Engineer: This site mixes exposed hydrophobic side chains with charged groups and open backbone, so a binder must cover the greasy parts while satisfying their polar neighbors. The target is a protease propeptide/inhibitor from Saccharomycetales, and the binder is a nanobody.

Target: MSQPSKSSFIFRCKESTGDEELSKLKQDVVGKGGTITHEYTLFKGFAATLPEDSVTALEEHPHIEAVEKDQEVKIQ

Starting binder: EVQLVESGGGLVQAGGSLRLSCAASGSISGIAAVGWYRQAPGKQRVVVASIISSGSTIYSNSVKGRFTISRDNAKNTVYLQMNSLKPEDTAVYYCWLEFRNRPDYWGQGTQVTVSS

The predicted pose of the binder on its target:
């Protein structure tokens, strides 16, 4: 069977998340084959590409508030 | 080369409402997030509300249930509907565009003053 394709996801972290915890979380994502694509300033979180079947376990991470599918914000 | 023009600020009594607008022009592809910051006299600038690249909205705890951020892509405009305004909402409000591979842009701000 073919592997699921990689998609881009936003990892929204809890406001209480410290810089060390955020950094470890990003390393966990990279360890699962992900690539960090953006680090947000408007909230604690980052965007990354990774296989969709790898995301479910990360959604349960203690510092993650939500994991959402990424796209571009459009104001044309 | 992005321009942001905020409008809709003013003086309003506590309990009232205002709608802020932010019209964007120029090269606006690649937006990761849009949002509103505010800065009260003598205080640090803080995030109020944002729309992120998933389409979700995020609000600070101080404004949840009272403020609504939205967008009109046909007009290249972001709005902040502010209801049940309180004196502590008095601040300059700034529209902010966060880009993935470019510097962020923000407007000159619009003053909101809430009288008791």
């Amino acid at each position: 069977m073919s592997q699921p394709s990689k998609s881009s996801f936003i990892f929204r972290c809890k406001e209480s998340t410290g810089d060390e915890e955020l950094s470890k979380l990003k390393q966990d994502v990279v360890g699962k084959g992900g690539t960090i694509t953006h680090e947000y300033t408007l909230f604690k979180g980052f965007a990354a590409t990774l296989p969709e079947d790898s995301v479910t376990a990360l959604e349960e991470h203690p510092h993650i508030e939500a994991v959402e599918k990424d796209q571009e914000v459009k104001i044309q | 080369e992005v321009q942001l023009v905020e409008s809709g600020g003013g003086l309003v009594q506590a309990g009232g409402s205002l709608r802020l607008s932010c019209a964007a022009s120029g090269s606006i592809s690649g937006i990761a997030a849009v949002g509103w910051y505010r800065q009260a006299p003598g205080k640090q600038r803080v995030v109020v509300a944002s729309i992120i690249s998933s389409g979700s909205t995020i609000y600070s705890n101080s404004v949840k249930g009272r403020f609504t951020i939205s967008r009109d892509n046909a007009k290249n405009t972001v709005y902040l509907q502010m209801n049940s305004l309180k004196p502590e909402d008095t601040a300059v409000y700034y529209c902010w565009l966060e880009f993935r591979n470019r510097p962020d842009y923000w407007g000159q701000g619009t003053q909101v003053t809430v009288s008791s």

Analyst: All structures and binding effects here are computed, with none tested experimentally. Numbering is sequential along each chain, not an antibody scheme. Mutated residues are the binder's, and the partners they touch are the target's. Each candidate modifies the working design, initially your starting binder.

Engineer: I28 rests against target I75 and Q76, and S50 against L42. Would I28L with S50K make it bind any differently?

Analyst: Yes, far more weakly, by prediction. No reliable pose emerges, and neither mutation can be blamed alone.

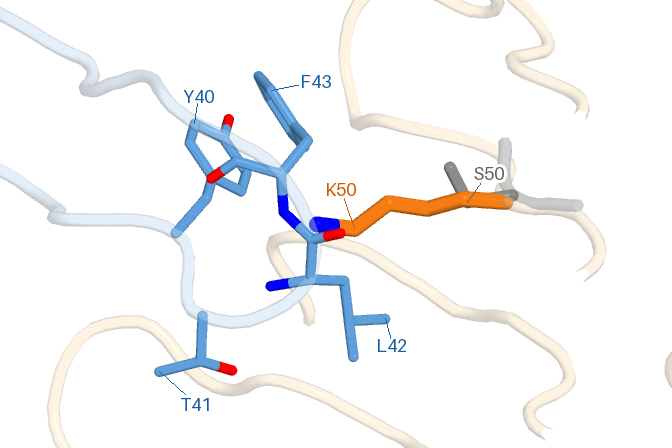
S50K near target Y40, T41, L42 and F43, with the old side chain gray, the new orange and target residues blue. The close-ups each come from a single predicted structure, whose polar contacts are dashed; the text follows the consensus of the predictions, so the two can differ.

Engineer: Is the interaction likely to be reinforced by S50K with F99A, where F99 grazes target H38?

Analyst: No, likely badly undermined, with no dependable pose. The shared lysine is suspect, perhaps because a long, charged chain suits hydrophobic target L42 poorly.

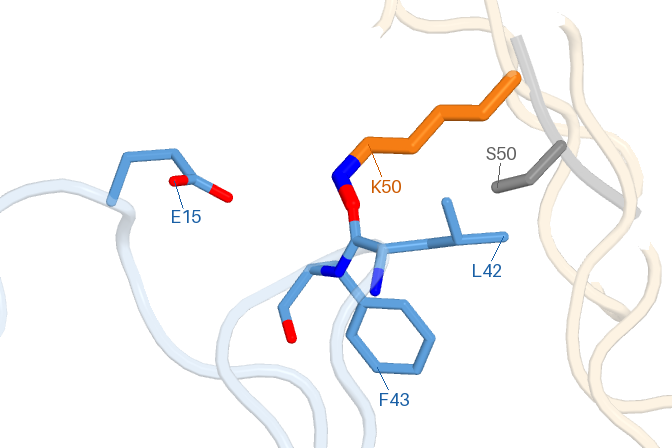
S50K near target E15, L42 and F43.

Engineer: G35 skims target L42, and S56 hydrogen-bonds to E68. Tell me plainly whether G35E with S56F helps or harms binding.

Analyst: Harms, in the model. F56 meets target R12 and F43, but its ring cannot replace the hydroxyl's bond. The pose shifts, losing backbone bonds to target E72 and V73.

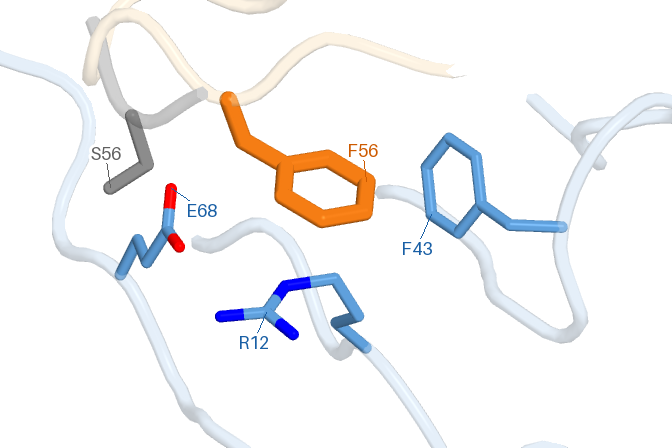
S56F near target R12, F43 and E68.

Engineer: I58 lies against target R12 and F43. Should I expect I58G with G35K to boost binding?

Analyst: No, expect a steep decline, with no settled pose. Glycine probably strips away hydrophobic cover, while lysine may crowd the area near target L42.

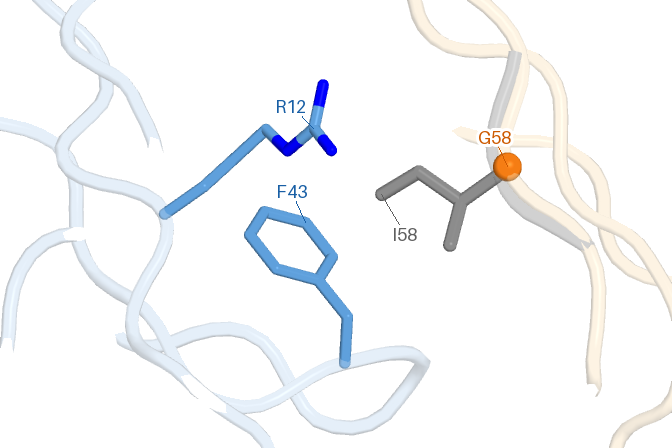
I58G laid onto the earlier pose, near target R12 and F43.

Engineer: I51 brushes target V73, while E98 hydrogen-bonds to H38, T41 and the backbone of T41 and L42. Would I51A with E98T change binding?

Analyst: Yes, it is predicted to weaken. The pose is uncertain, but threonine is probably too short to reproduce glutamate's network.

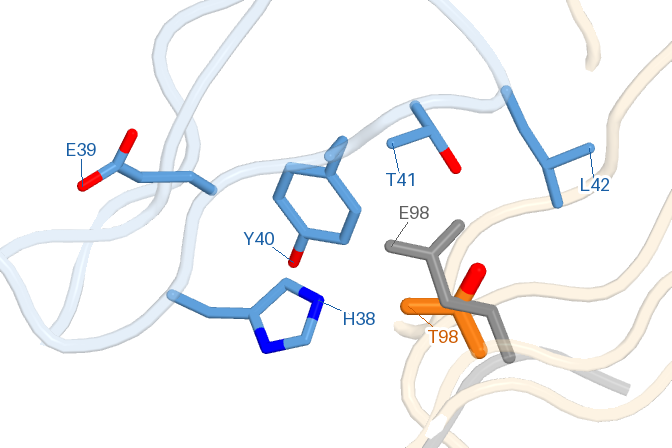
E98T near target H38, T41 and L42.

Engineer: I52 covers target I10, R12 and F43, and S53 bonds to Y40, D70 and Q71. Are I52W, S53Q, S56D and F99L likely to reinforce the interaction?

Analyst: No, they likely undermine it severely, leaving no clear pose. The larger side chains may clash, and aspartate may repel target E68.

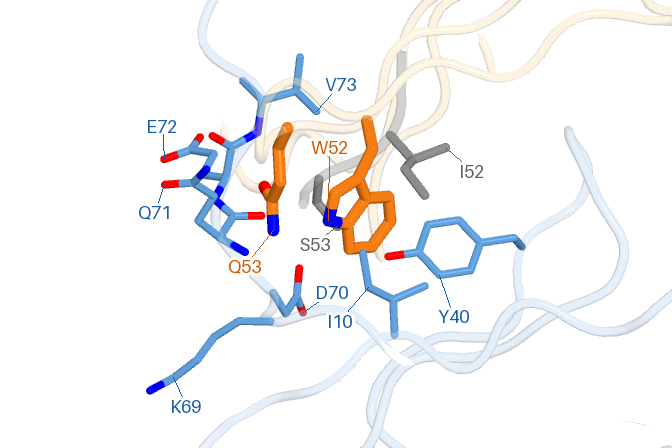
I52W and S53Q laid onto the earlier pose, near target I10, Y40, D70 and Q71.

Engineer: S29 grazes target E72, which G30 bonds through its backbone. Do S29P, G30R, G35E and F99Y together help or harm?

Analyst: They harm predicted binding. No trustworthy pose shows why, though adding proline and removing glycines could distort CDR1, the first binding loop.

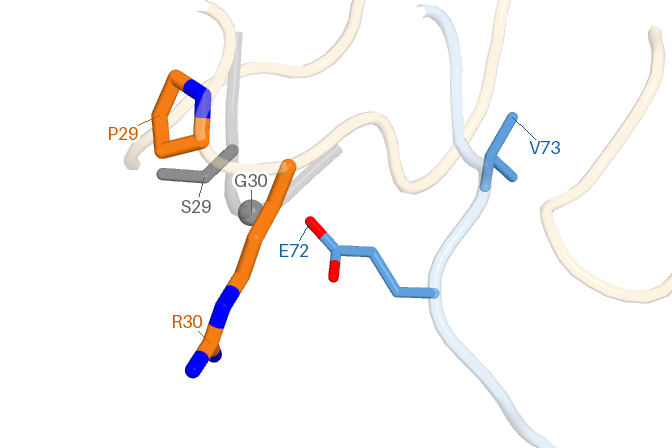
G30R and S29P laid onto the earlier pose, near target E72 and V73.

Engineer: I31 touches target V73 and I75 and pairs with V73's backbone, while S54 bonds to E68 and Q71. Should I expect a boost from I31A with S54T?

Analyst: Yes, a boost is likely, and both enter the working design. A31 has no steady contact and several hydrogen bonds disappear, but T54 holds target E68. Binder Y37 and W96 gain packing against target T41, and binder E98 against L42, which may compensate.

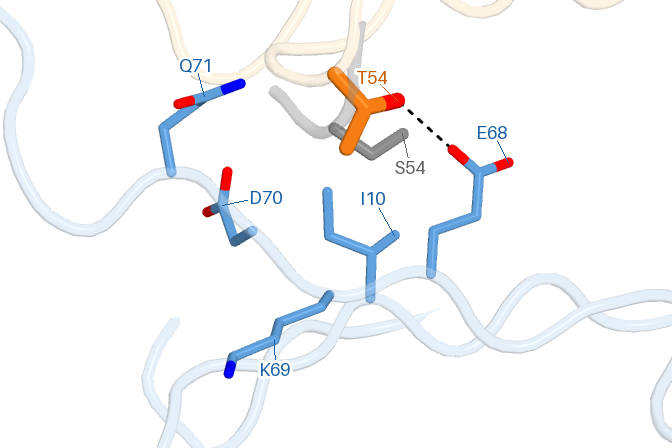
S54T near target I10, E68 and Q71.

Engineer: I52 now covers target I10 and F43, and N101 skims T37. Would I52L and N101S, with the reversions A31I and T54S, alter binding?

Analyst: Yes, modeled binding is weaker. In a shifted pose, L52 touches target R12 and F43 but misses I10, and S54 hardly reaches E68. Either loss could matter.

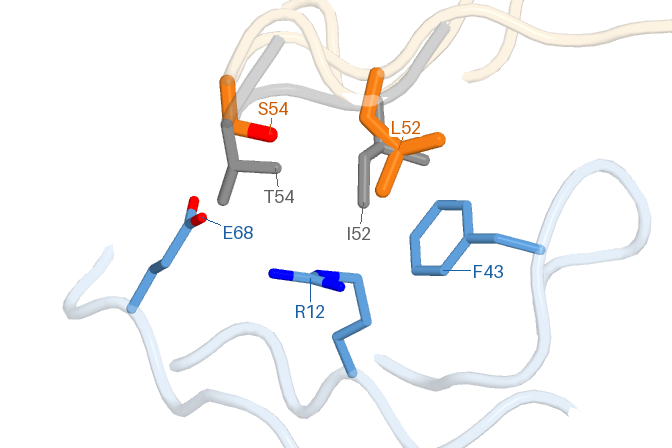
I52L and T54S near target R12, F43 and E68, with the old binder laid onto the new pose.

Engineer: S50 sits against target L42, and T57 brushes R12. Is the interaction likely to be reinforced by S50R with T57I?

Analyst: No, likely undermined. R50 forms a salt bridge with target E15 and bonds to L42's backbone, while I57 makes no lasting contact. Binder Y37 loses target T41 and L42, suggesting that the new bonds cost more than they bring.

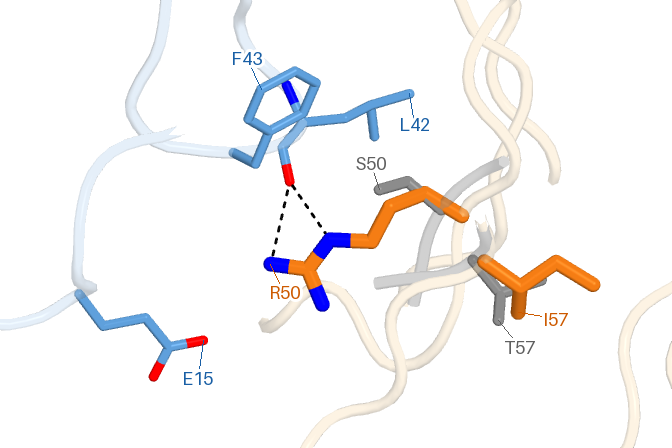
S50R and T57I near target E15, L42 and F43.

Engineer: I52 still covers target I10 and F43, and S56 bonds to E68. Plainly, does I52P with S56L help or harm?

Analyst: It harms predicted binding greatly, and the pose is unresolved. Proline may bend the binder's backbone, and leucine has no hydroxyl for target E68.

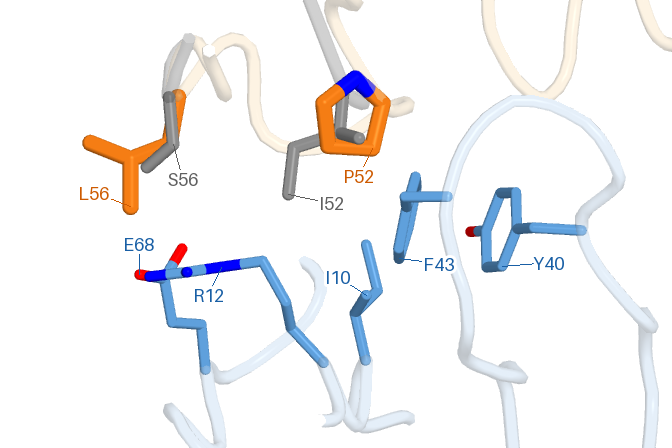
I52P and S56L near target I10, F43 and E68.

Engineer: I28 now lacks a steady partner, A32 touches target H38, V34 grazes L42, and S53 bonds to D70. Should I expect I28K, A32L, V34I and S53G to boost binding?

Analyst: Yes, a gain is likely, and all four carry forward. K28 reaches target Q76, L32 spans H38 and Y40, I34 meets I75, and G53's backbone bonds to Q71. Backbone bonds to target E72 and V73 return. Fuller hydrophobic packing may help, though no mutation is isolated.

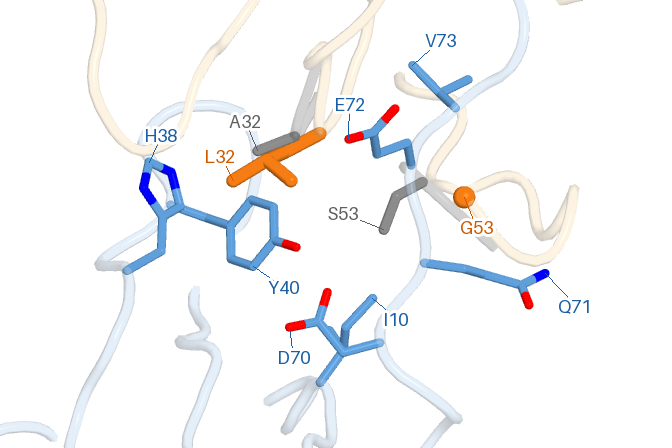
S53G and A32L near target H38, Y40, D70 and Q71.

Engineer: F99 skims target H38, and N101 has no stable contact. Would F99K with N101Y make it bind differently?

Analyst: Yes, more strongly in the prediction, so both join the working design. K99 and Y101 only brush target H38 and T37, which explains little. The benefit may be indirect, as binder E98, R100 and D104 gain contacts with target L42, T37 and T41, respectively.

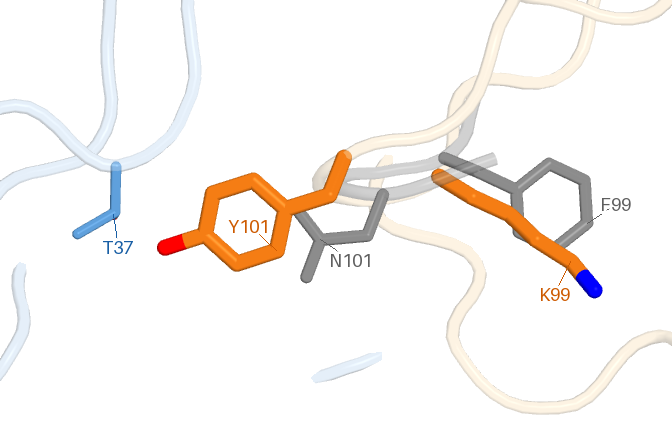
F99K and N101Y near target T37.

Engineer: S29 and G30 adjoin target E72, A33 touches Y40, and E98 bonds to H38, T41 and L42. Are S29A, G30L, A33P and E98D likely to reinforce the interaction?

Analyst: No, they likely undermine it sharply, with no convincing pose. Aspartate keeps the charge but may lack the reach, and CDR1 could also be strained.

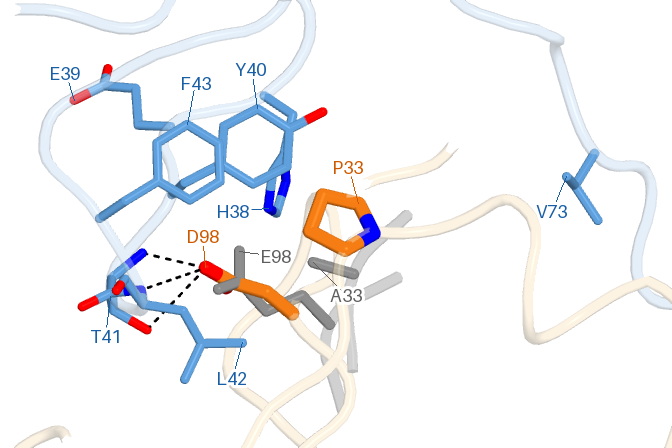
E98D and A33P near target H38, Y40, T41 and L42.

Engineer: G35, I51 and K99 lightly touch target L42, V73 and H38, respectively, while Y59 has no regular partner. Tell me whether G35A, I51L, Y59W and K99P help or harm.

Analyst: They are expected to harm binding greatly. No pose is dependable, and such light contacts don't explain it. Altered loop shape is one possibility.

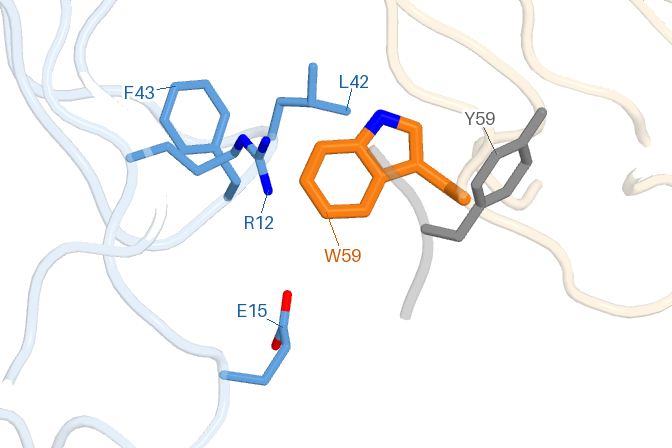
Y59W near target R12, E15, L42 and F43.

Engineer: G30's backbone bonds to target E72, and L32 covers H38 and Y40. Should I expect a boost from G30N with L32A?

Analyst: No, expect a large drop, without a reliable pose. Alanine covers less of those rings, and asparagine may disturb a turn that suits glycine.

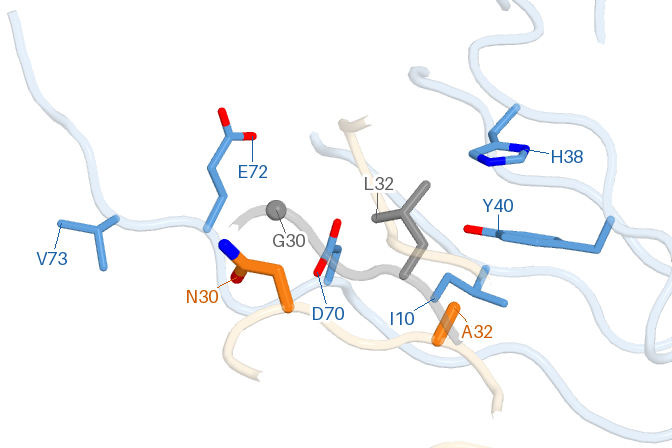
L32A and G30N near target H38, Y40 and E72.

Engineer: I34 rests on target I75. Would I34Y with G30D change binding?

Analyst: Yes, computed binding is much weaker. D30 loses target E72, possibly through charge repulsion or loop strain. Y34 leaves target I75 and only grazes L42, suggesting that the ring fits poorly.

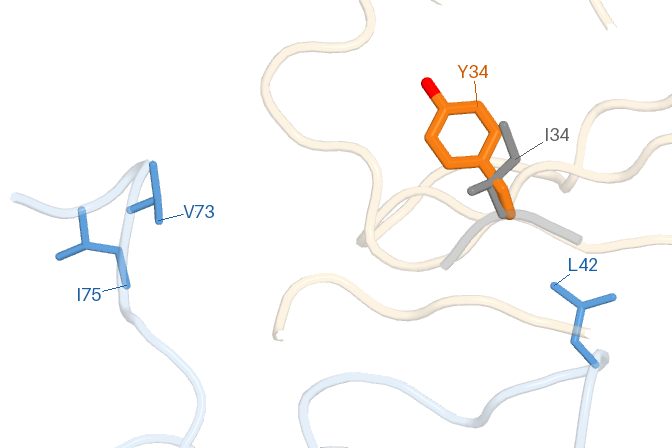
I34Y near target L42, V73 and I75.

Engineer: Is the interaction likely to be reinforced by G30S with L32A, at those same contacts with target E72, H38 and Y40?

Analyst: No, likely heavily undermined, with the pose uncertain. Even serine may be too much at position 30, although L32A could be responsible.

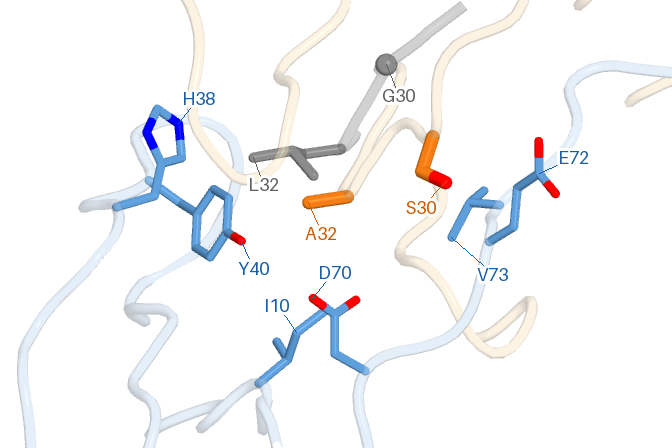
L32A and G30S near target H38, Y40 and E72.

Engineer: Which design comes out best overall?

Analyst: The working design carrying I28K, I31A, A32L, V34I, S53G, S54T, F99K and N101Y. It is predicted to bind far better than the start, with a confidently modeled interface.

Final binder: EVQLVESGGGLVQAGGSLRLSCAASGSKSGALAIGWYRQAPGKQRVVVASIIGTGSTIYSNSVKGRFTISRDNAKNTVYLQMNSLKPEDTAVYYCWLEKRYRPDYWGQGTQVTVSS

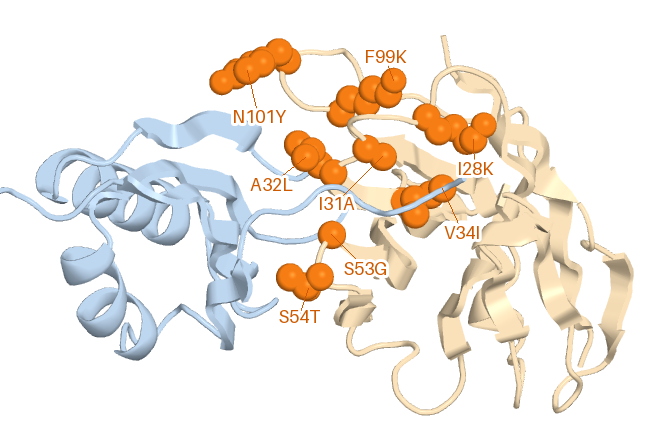
The final complex, with the target pale blue, the binder pale orange and side chains differing from the start as orange spheres.

Engineer: What does this target want from a binder?

Analyst: The predictions favor aliphatic cover: binder I52 and I58 over target R12 and F43, binder L32 over H38 and Y40, and binder I34 against I75. Binder V47, S50 and W96 surround target L42.

They also favor well-placed polar groups. Binder glutamate 98 reaches target H38 and the backbone of T41 and L42, while small hydroxyl side chains at binder 54 and 56 meet target E68. Binder R100 pairs with target D70, and binder G30 and A31 offer backbone bonds to target E72 and V73.

They argue against replacing binder G30, G35, I52 or S56, shortening E98, or putting a long positive side chain at 50. Every candidate doing so fares worse in the models, but each carries several mutations, so these individual preferences remain inferences.